The target is a bacteriophage protein from Pseudomonadota, possibly one domain of it: MANPVTVMMNDGRRVEFSDAAALGRFAASRAFHLESLLHACSDDGFAAFQEMQTDARTNLLWLMQDLASEVRELTCAVSTEHAAAVAGEQREEANHG

The starting design is an 85-residue minibinder: MLSARTRNAYAMAVVLYAIIYLRKLDDPEEKKEIEEGIRKVYEKAKNGDPDVIDEALRLLEILGPEAFPSPESYEFLKSYLEEIR

Folding the sequences together gives this model.
Amino acid sequence: MANPVTVMMNDGRRVEFSDAAALGRFAASRAFHLESLLHACSDDGFAAFQEMQTDARTNLLWLMQDLASEVRELTCAVSTEHAAAVAGEQREEANHG
Amino acid sequence: MLSARTRNAYAMAVVLYAIIYLRKLDDPEEKKEIEEGIRKVYEKAKNGDPDVIDEALRLLEILGPEAFPSPESYEFLKSYLEEIR
Repeated sequence: MANPVTVMMNDGRRVEFSDAAALGRFAASRAFHLESLLHACSDDGFAAFQEMQTDARTNLLWLMQDLASEVRELTCAVSTEHAAAVAGEQREEANHG
Repeated sequence: MLSARTRNAYAMAVVLYAIIYLRKLDDPEEKKEIEEGIRKVYEKAKNGDPDVIDEALRLLEILGPEAFPSPESYEFLKSYLEEIR
């Protein structure tokens, strides 16, 4: 449980999370932010998005793309931690068997 | 340190929510306050000014959580802007 998890962020930085749960919460928070932005652009907010200056729209789309990439990378890191834990448990059971 | 593009991108998230909220408002004084906040953010962003984050935070404070789909969305954006200030 209290095993630190280090991930490589989109900008190349290595960031350490205190455990996989902290990593998962961070990923969920990023996913909520991305969903909020997409919702804001898609429904009643589409006109607001169109009203933004061209450069502002481009920056915002880049942000959403960057968030999506980060969520994917973070969830892959969670999956890798899970797979490592499962493999360790299988080795332990094989040793008992 | 973060690039001007990254700072501007997060500031534009605040501008988006500001415009959405502005379009729902009836009070002309509140509308003017938000419109002025948007203009200031655009001005700082155009100039590549790192103070764009401070302007975005000021605009975010004017909006409050009401302009956001959820309190989590508001808090996330506020916290991140404060972190990268």

The site is mostly helical, running from target Ser29 to Leu67, with Met52 and Gln53 in a loop. Binder helix 1 lies across its largely nonpolar middle, helix 2 reaches target Gln53, and helix 4 meets target Arg30 and His33. All structures and binding changes here come from computation, and none has been checked by experiment. Each variant mutates the reference, the best binder so far.

In binder helix 1, Arg5 rests on target Trp62, and Ile20 on Ala40, Gly45 and Ala48. R5Y with I20L: keep or toss, binding-wise? Either; predicted binding is about the same, and the reference stays. Tyr5 adds a hydrogen bond to target Asn59, while Leu20 loses Gly45, so the effects may cancel.

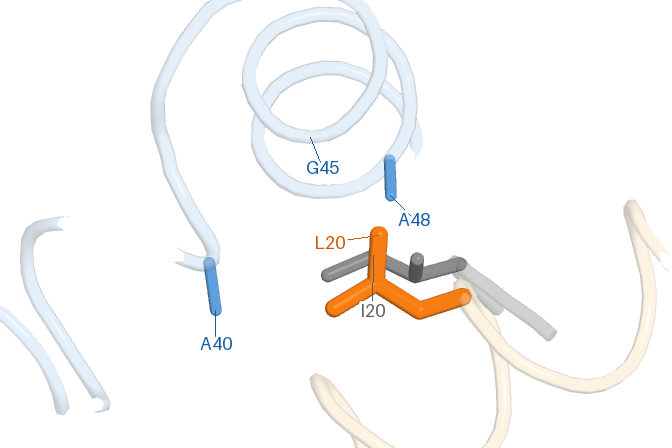
I20L beside target Ala40, Gly45 and Ala48, with the old side chain gray, the new one orange and target residues blue. Only one of the repeated predictions is pictured each time, with dashes for its possible hydrogen bonds; only those that persist from model to model count as bonds in the text.

Binder Arg5, Ala9 and Tyr10 together cover target Asn59, Trp62 and Leu63; Leu77 in helix 4 has no steady contact. What happens to binding with R5L, A9P, Y10R and L77K? It is predicted to get far weaker, with no reliable bound arrangement. Proline lacks the backbone NH a helix needs, making it one suspect.

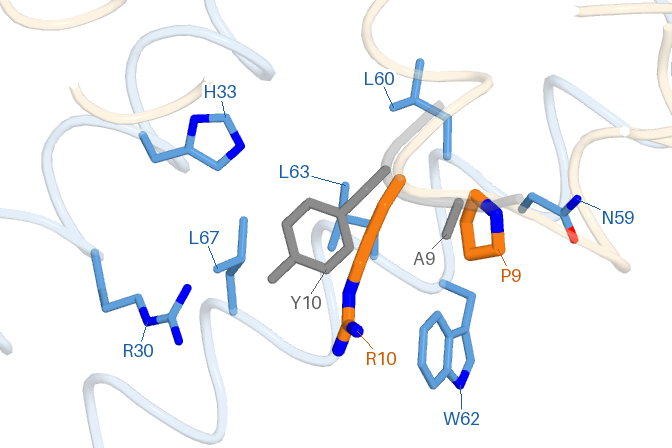
A9P and Y10R, overlaid on the reference pose, with target His33, Trp62 and Leu63.

Binder Tyr10 touches target Leu63, Tyr42 touches Gln53, and Phe76 touches His33. Binder Leu16 sits among target Ala40, Ala48, Phe49, Met52 and Leu60. Is binding better after Y10F, L16F, Y42N and F76Y, or not? Not. It is predicted to be much worse, and the complex cannot be modelled with confidence. A rigid ring may fit Leu16's pocket poorly.

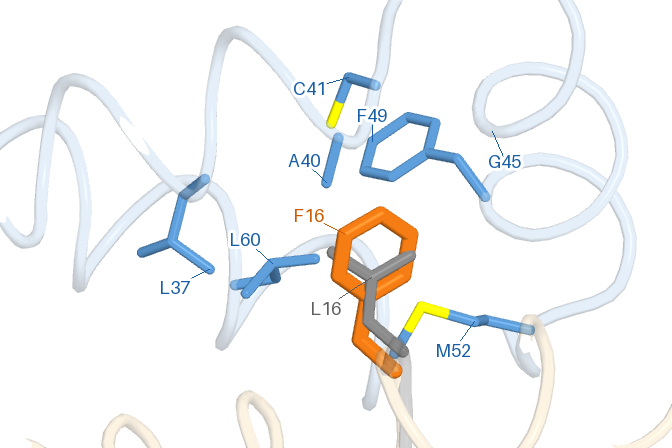
L16F among target Ala40, Phe49, Met52 and Leu60.

Binder Met12 lies on target Met52 and Ala56, while Ser73 in helix 4 grazes Phe32 and Ser36. How would you characterise the impact of M12K and S73F on the bound state? It is essentially unaltered in the model, so neither is adopted. Lys12 lies along target Ala56 and Leu60 and hydrogen-bonds to Asn59; Phe73 meets Ser36. Lysine's long carbon chain may stand in for methionine.

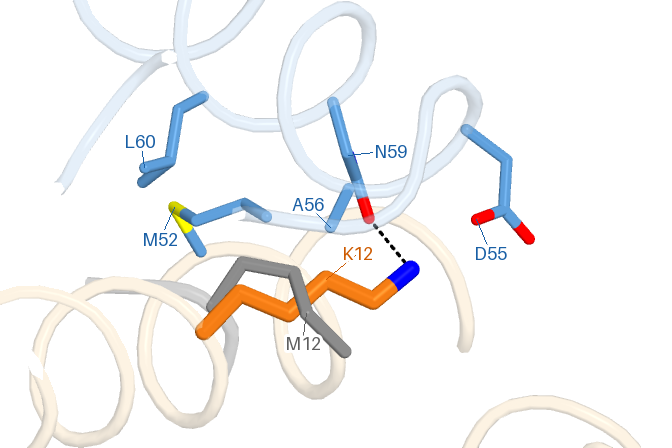
M12K near target Met52, Ala56, Asn59 and Leu60.

Binder Tyr42 in helix 2 leans on target Gln53, and loop residue Pro69 has no lasting contact. Y42R with P69N: keep or toss? Toss; predicted binding worsens. Arg42 finds no steady partner, and Asn69 only brushes target His39. Losing the ring against the target's loop may be the cost, though proline's stiffness goes too.

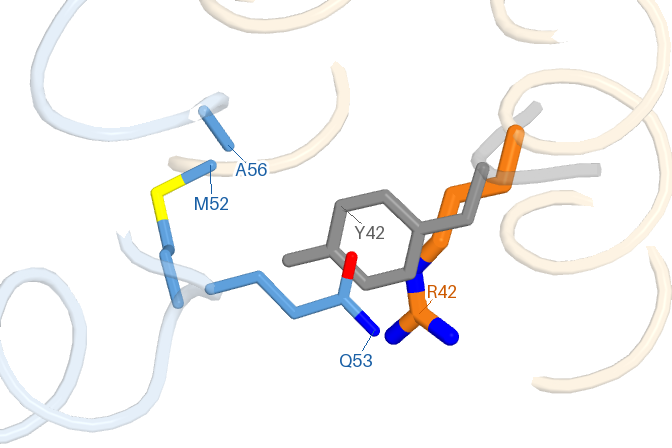
Y42R near target Met52, Gln53 and Ala56.

Binder Ala13 in helix 1 hardly reaches target Leu37, Leu60 and Leu63, and Phe76 rests on His33. What happens to binding if we go with A13M and F76Q? It is predicted to improve, and this becomes the reference. Met13 meets target Ser36 and Leu37, Gln76 lies against Phe32, and binder Tyr10 gains a hydrogen bond to target His33. Fuller packing and more polar partners around His33 could both contribute.

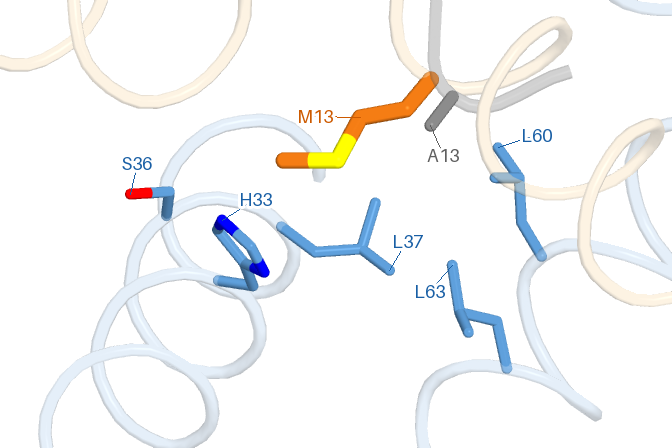
A13M near target Ser36, Leu37, Leu60 and Leu63.

Binder Tyr17 touches target Ala40 and hydrogen-bonds to the Ser36 backbone; Tyr80 touches Arg30 and His33, hydrogen-bonding to the former. Is binding better after Y17F and Y80R? Not better; it is predicted to be about unchanged, and the reference stands. Both hydrogen bonds go, as does binder Tyr10's hold on target His33, and Arg80 nears the like charges of target Arg13 and Arg30. Retained packing and a new contact between binder Glu72 and target Phe32 may compensate.

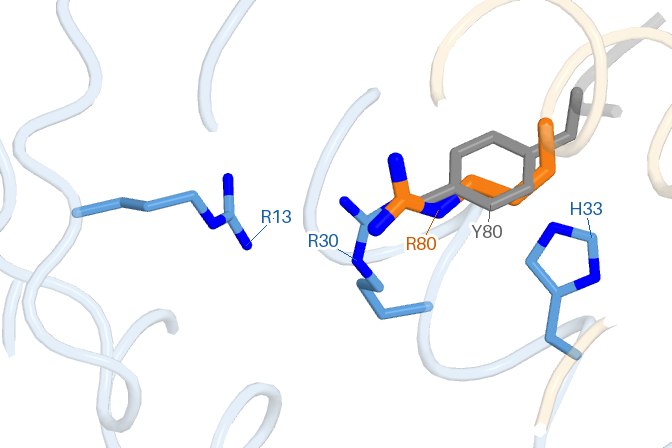
Y80R with target Arg13, Arg30 and His33.

Binder Arg5 still rests on target Trp62, and Tyr17 on Ser36 and Ala40. How do R5F and Y17R affect the bound state? The modelled state is destabilised. Phe5 touches target Asn59 and Trp62, but Arg17 scarcely reaches Ala40, and binder Thr6 and Met13 lose contact with target Trp62 and Ser36, respectively. Since the earlier variants with Tyr5 and Phe17 held up, losing the ring at 17 seems the likelier cause.

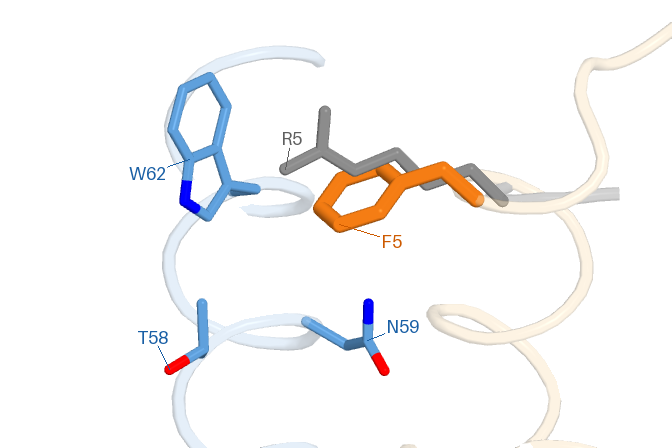
R5F beside target Thr58, Asn59 and Trp62.

Binder Met13 lies against target Ser36 and Leu37, and Ile20 covers Ala40, Gly45 and Ala48. M13E with I20V: keep or toss? Toss; predicted binding falls sharply, leaving no trustworthy pose. Glutamate would bring a charge among the target's leucines, and the shorter valine may leave a gap.

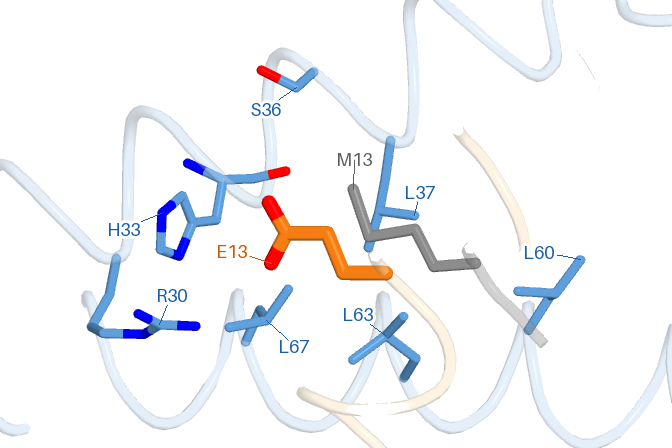
M13E near target His33, Leu37, Leu60 and Leu63.

Along binder helix 1, Arg5 meets target Trp62, Met13 meets Ser36 and Leu37, Val15 meets Met52, and Leu16 fills its pocket. What happens with R5M, M13L, V15M and L16R? Binding is expected to get far weaker, and no convincing pose emerges. Burying arginine's charge in a nonpolar pocket is a plausible cause.

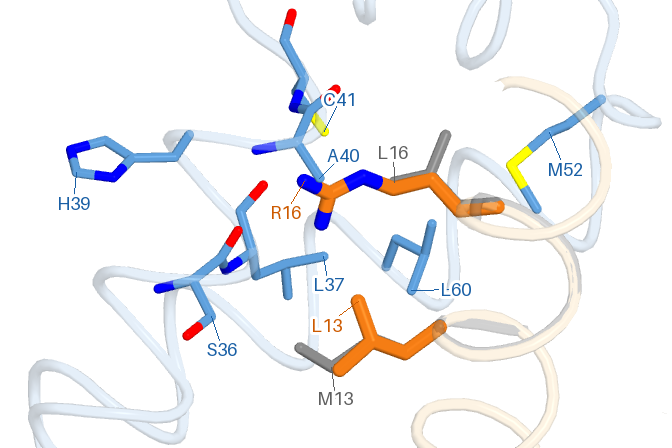
L16R and M13L, overlaid on the reference pose, with target Leu37, Ala40, Met52 and Leu60.

Binder loop residue Leu2 skims target Arg13, Arg5 touches Trp62, Ala9 touches Asn59 and Leu63, and Leu16 occupies the pocket. Is binding better after L2I, R5L, A9I and L16R? No, it is predicted to be far worse, and the binder's placement is uncertain. Arg16 is again suspect, though isoleucine could also crowd the spot alanine held.

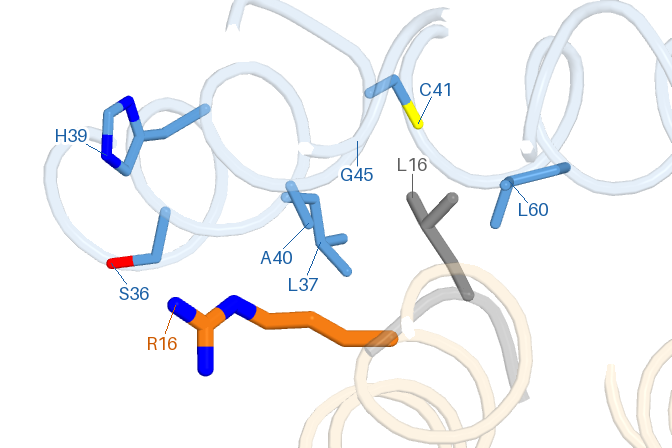
L16R near target Leu37, Ala40, Cys41 and Leu60.

In binder helix 4, Ser73 just reaches target Phe32, while Tyr80 hydrogen-bonds to Arg30 and touches His33. What is the impact of S73L and Y80R on the bound state? It is stabilised in the prediction, giving a new reference. Leu73 presses on target Phe32 and Ser36, binder Glu72 also meets Phe32, and binder Arg5 forms a salt bridge with target Asp66. Arg80 lies against target Arg30 despite their like charges. Leucine's nonpolar packing is the more natural explanation, but it is never tested alone.

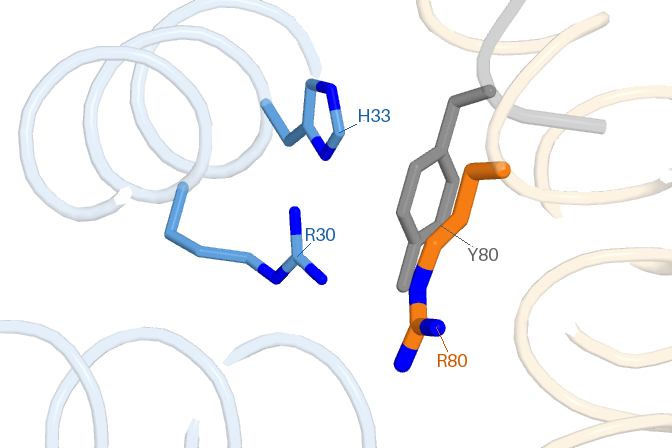
Y80R beside target Arg30 and His33.

Binder Met12 touches target Met52, Ala56 and Leu60, and Ile19 touches Ala48 and Glu51. Binder Leu2 and Ile84 make no steady contact. L2V, M12Y, I19R and I84L: keep or toss? Keep; predicted binding improves, and all four enter the reference. Tyr12 spreads over target Ala56, Asn59 and Leu60, and Arg19 forms a salt bridge with Glu51, though the Asp66 bridge is lost. Val2 and Leu84 stay off the target, so the broad ring and matched charge are the likelier contributors.

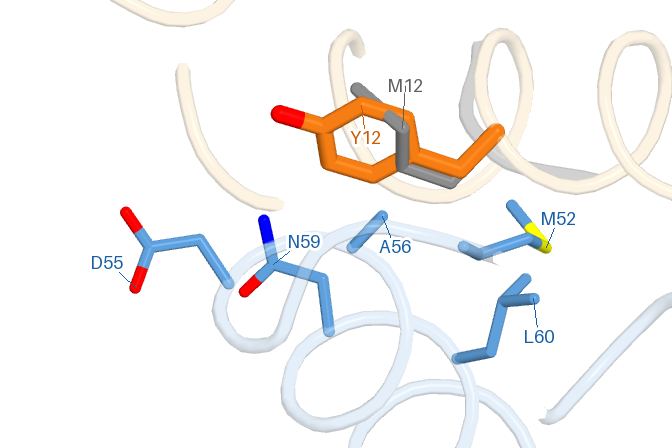
M12Y near target Met52, Ala56, Asn59 and Leu60.

Binder Met13 contacts target Ser36 and Leu37, Glu72 contacts Phe32, and Arg80 contacts Arg30 and His33. Binder Val52 in helix 3 has no steady partner. What happens if we go with M13V, V52A, E72K and R80E? Predicted binding gets weaker. Val13 touches target Leu37 and Leu60, Lys72 keeps Phe32, and Glu80 forms a salt bridge with Arg30 and a hydrogen bond to His33. However, binder Tyr10 lets go of His33, and Leu16 of target Ala48. These losses may outweigh the attractive charge pair.

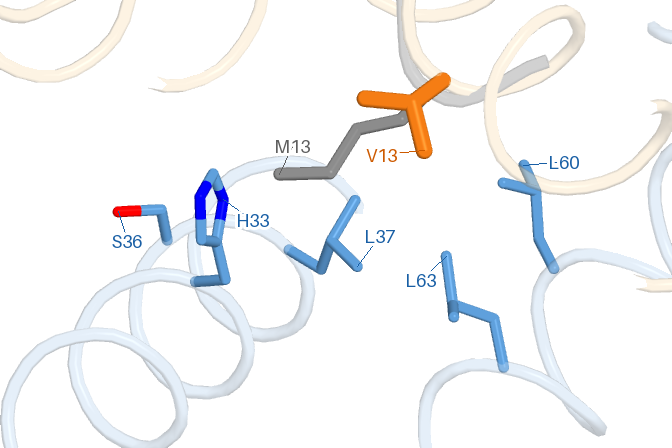
M13V near target Ser36, Leu37 and Leu60.

Binder Tyr10 hydrogen-bonds to target His33 and touches Leu63, while Arg23 in helix 1 pairs with Glu51. Is binding better after Y10H and R23K, or not? Not; the prediction is worse. Lys23 keeps the salt bridge and touches target Ala47 and Ala48, but His10 retains only Leu63. The shorter ring's failure to reach His33 may explain the decline.

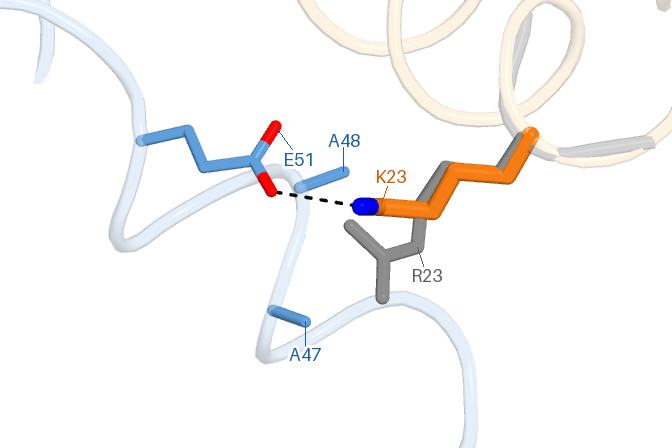
R23K with target Ala47, Ala48 and Glu51.

Binder Asn8 grazes target Asn59, Tyr10 spans His33 and Leu63, Leu16 fills the pocket, and Arg23 pairs with Glu51. How do N8F, Y10L, L16I and R23G affect the bound state? It is strongly destabilised in the model. Phe8 and Gly23 have no steady partners, and Leu10 only skims target Leu63. Ile16 stays in the pocket, trading target Ala48 for Cys41. The lost hydrogen bond and salt bridge probably matter, and glycine may loosen the helix.

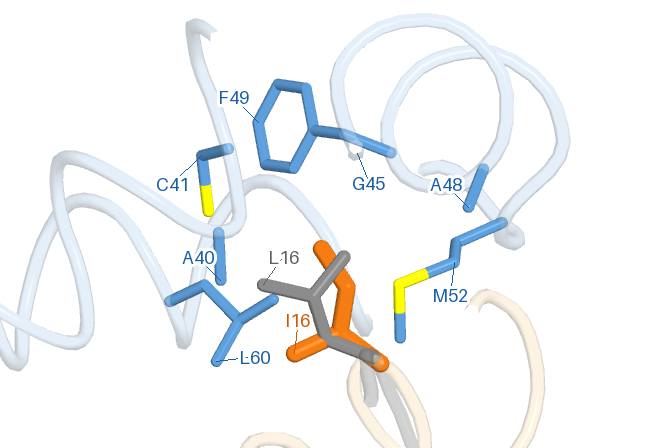
L16I among target Ala40, Cys41, Ala48, Phe49, Met52 and Leu60.

Binder Tyr10 holds target His33 and Leu63, Met13 meets Ser36 and Leu37, Tyr42 meets Gln53, and Glu72 meets Phe32. Y10A, M13A, Y42K and E72M: keep or toss? Toss; predicted binding is much worse, with no dependable pose. Removing both tyrosines and the methionine probably strips away too much contact surface.

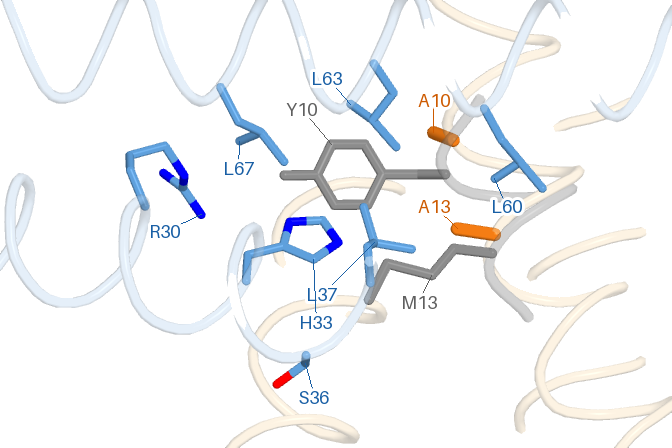
M13A and Y10A near target His33, Leu37 and Leu63.

Binder Met13 touches target Ser36 and Leu37, while Gln76 hydrogen-bonds to Ser29 and His33 and rests on Phe32. What happens to binding with M13A and Q76S? Nothing really; it is predicted to be roughly unchanged, and the reference stays. Ala13 makes only faint contact, but Ser76 keeps target Phe32 and the His33 hydrogen bond, and binder Leu77 now meets His33. Methionine at 13 therefore seems dispensable in this setting.

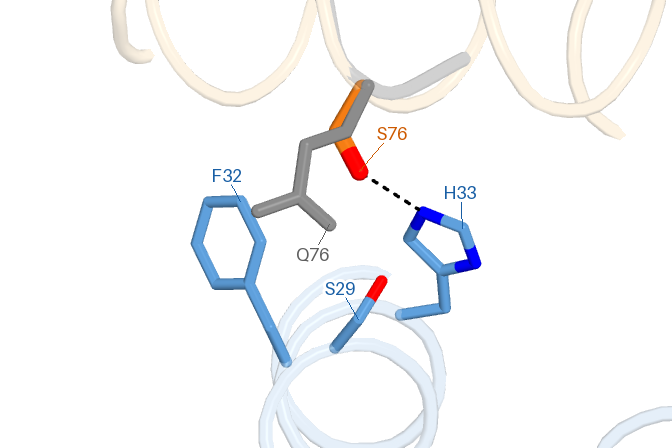
Q76S beside target Ser29, Phe32 and His33.

In the reference, Met13 still lies on target Ser36 and Leu37, and Arg19 pairs with Glu51. Is binding better after M13N and R19Y? No, it is predicted to be worse. Asn13 touches target Leu63 and hydrogen-bonds to His33, while binder Tyr10 loses its own bond there. Tyr19 covers target Ala48, Glu51 and Met52 without a salt bridge, and binder Leu73 and Gln76 leave target Phe32. Both the lost charge pair and the rearrangement around His33 could be responsible.

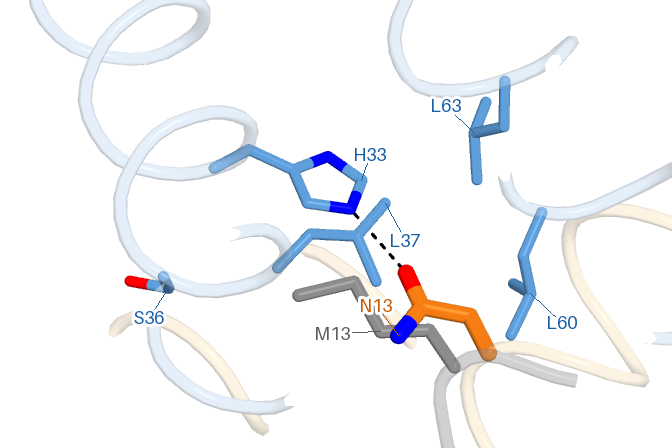
M13N near target His33, Leu37 and Leu63.

The best design carries L2V, M12Y, A13M, I19R, S73L, F76Q, Y80R and I84L. It is predicted to bind far better than the start, with a confidently modelled interface: MVSARTRNAYAYMVVLYARIYLRKLDDPEEKKEIEEGIRKVYEKAKNGDPDVIDEALRLLEILGPEAFPSPELYEQLKSRLEELR

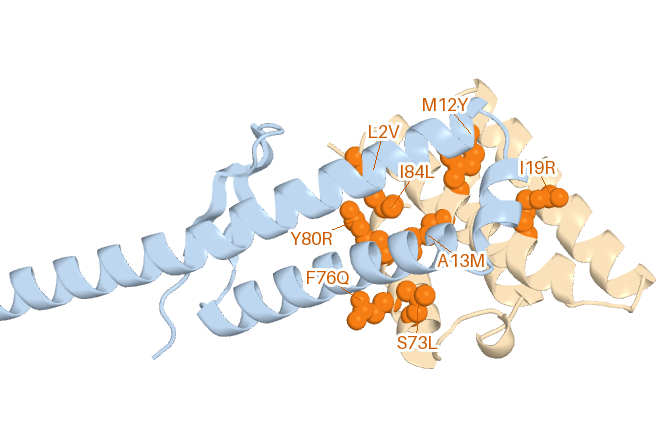
The final complex, with the target pale blue, the binder pale orange and side chains that differ from the start as orange spheres.

Because mutations always come in groups, preferences at single positions are inferences. The predictions favor a nonpolar centre on binder helix 1, with Leu16 in the pocket formed by target Ala40, Ala48, Phe49, Met52 and Leu60. Around it they favor a small Ala9, a ring at 17, Ile20 or a similar side chain, and Tyr12 over target Ala56, Asn59 and Leu60. Binder position 13 accommodates methionine or alanine.

At the edges, the predictions favor binder Tyr10 hydrogen-bonding to target His33, Arg19 and Arg23 pairing with target Glu51, and Tyr42 against target Gln53. On helix 4 they favor Leu73 against target Phe32 and a polar residue at 76 that can bond to His33; Arg80 is tolerated despite its like-charged neighbour.

Every variant replacing binder Tyr10, Leu16 or Tyr42 has weaker predicted binding. The predictions also argue against charge at 16, glutamate or asparagine at 13, and proline or glycine within helix 1.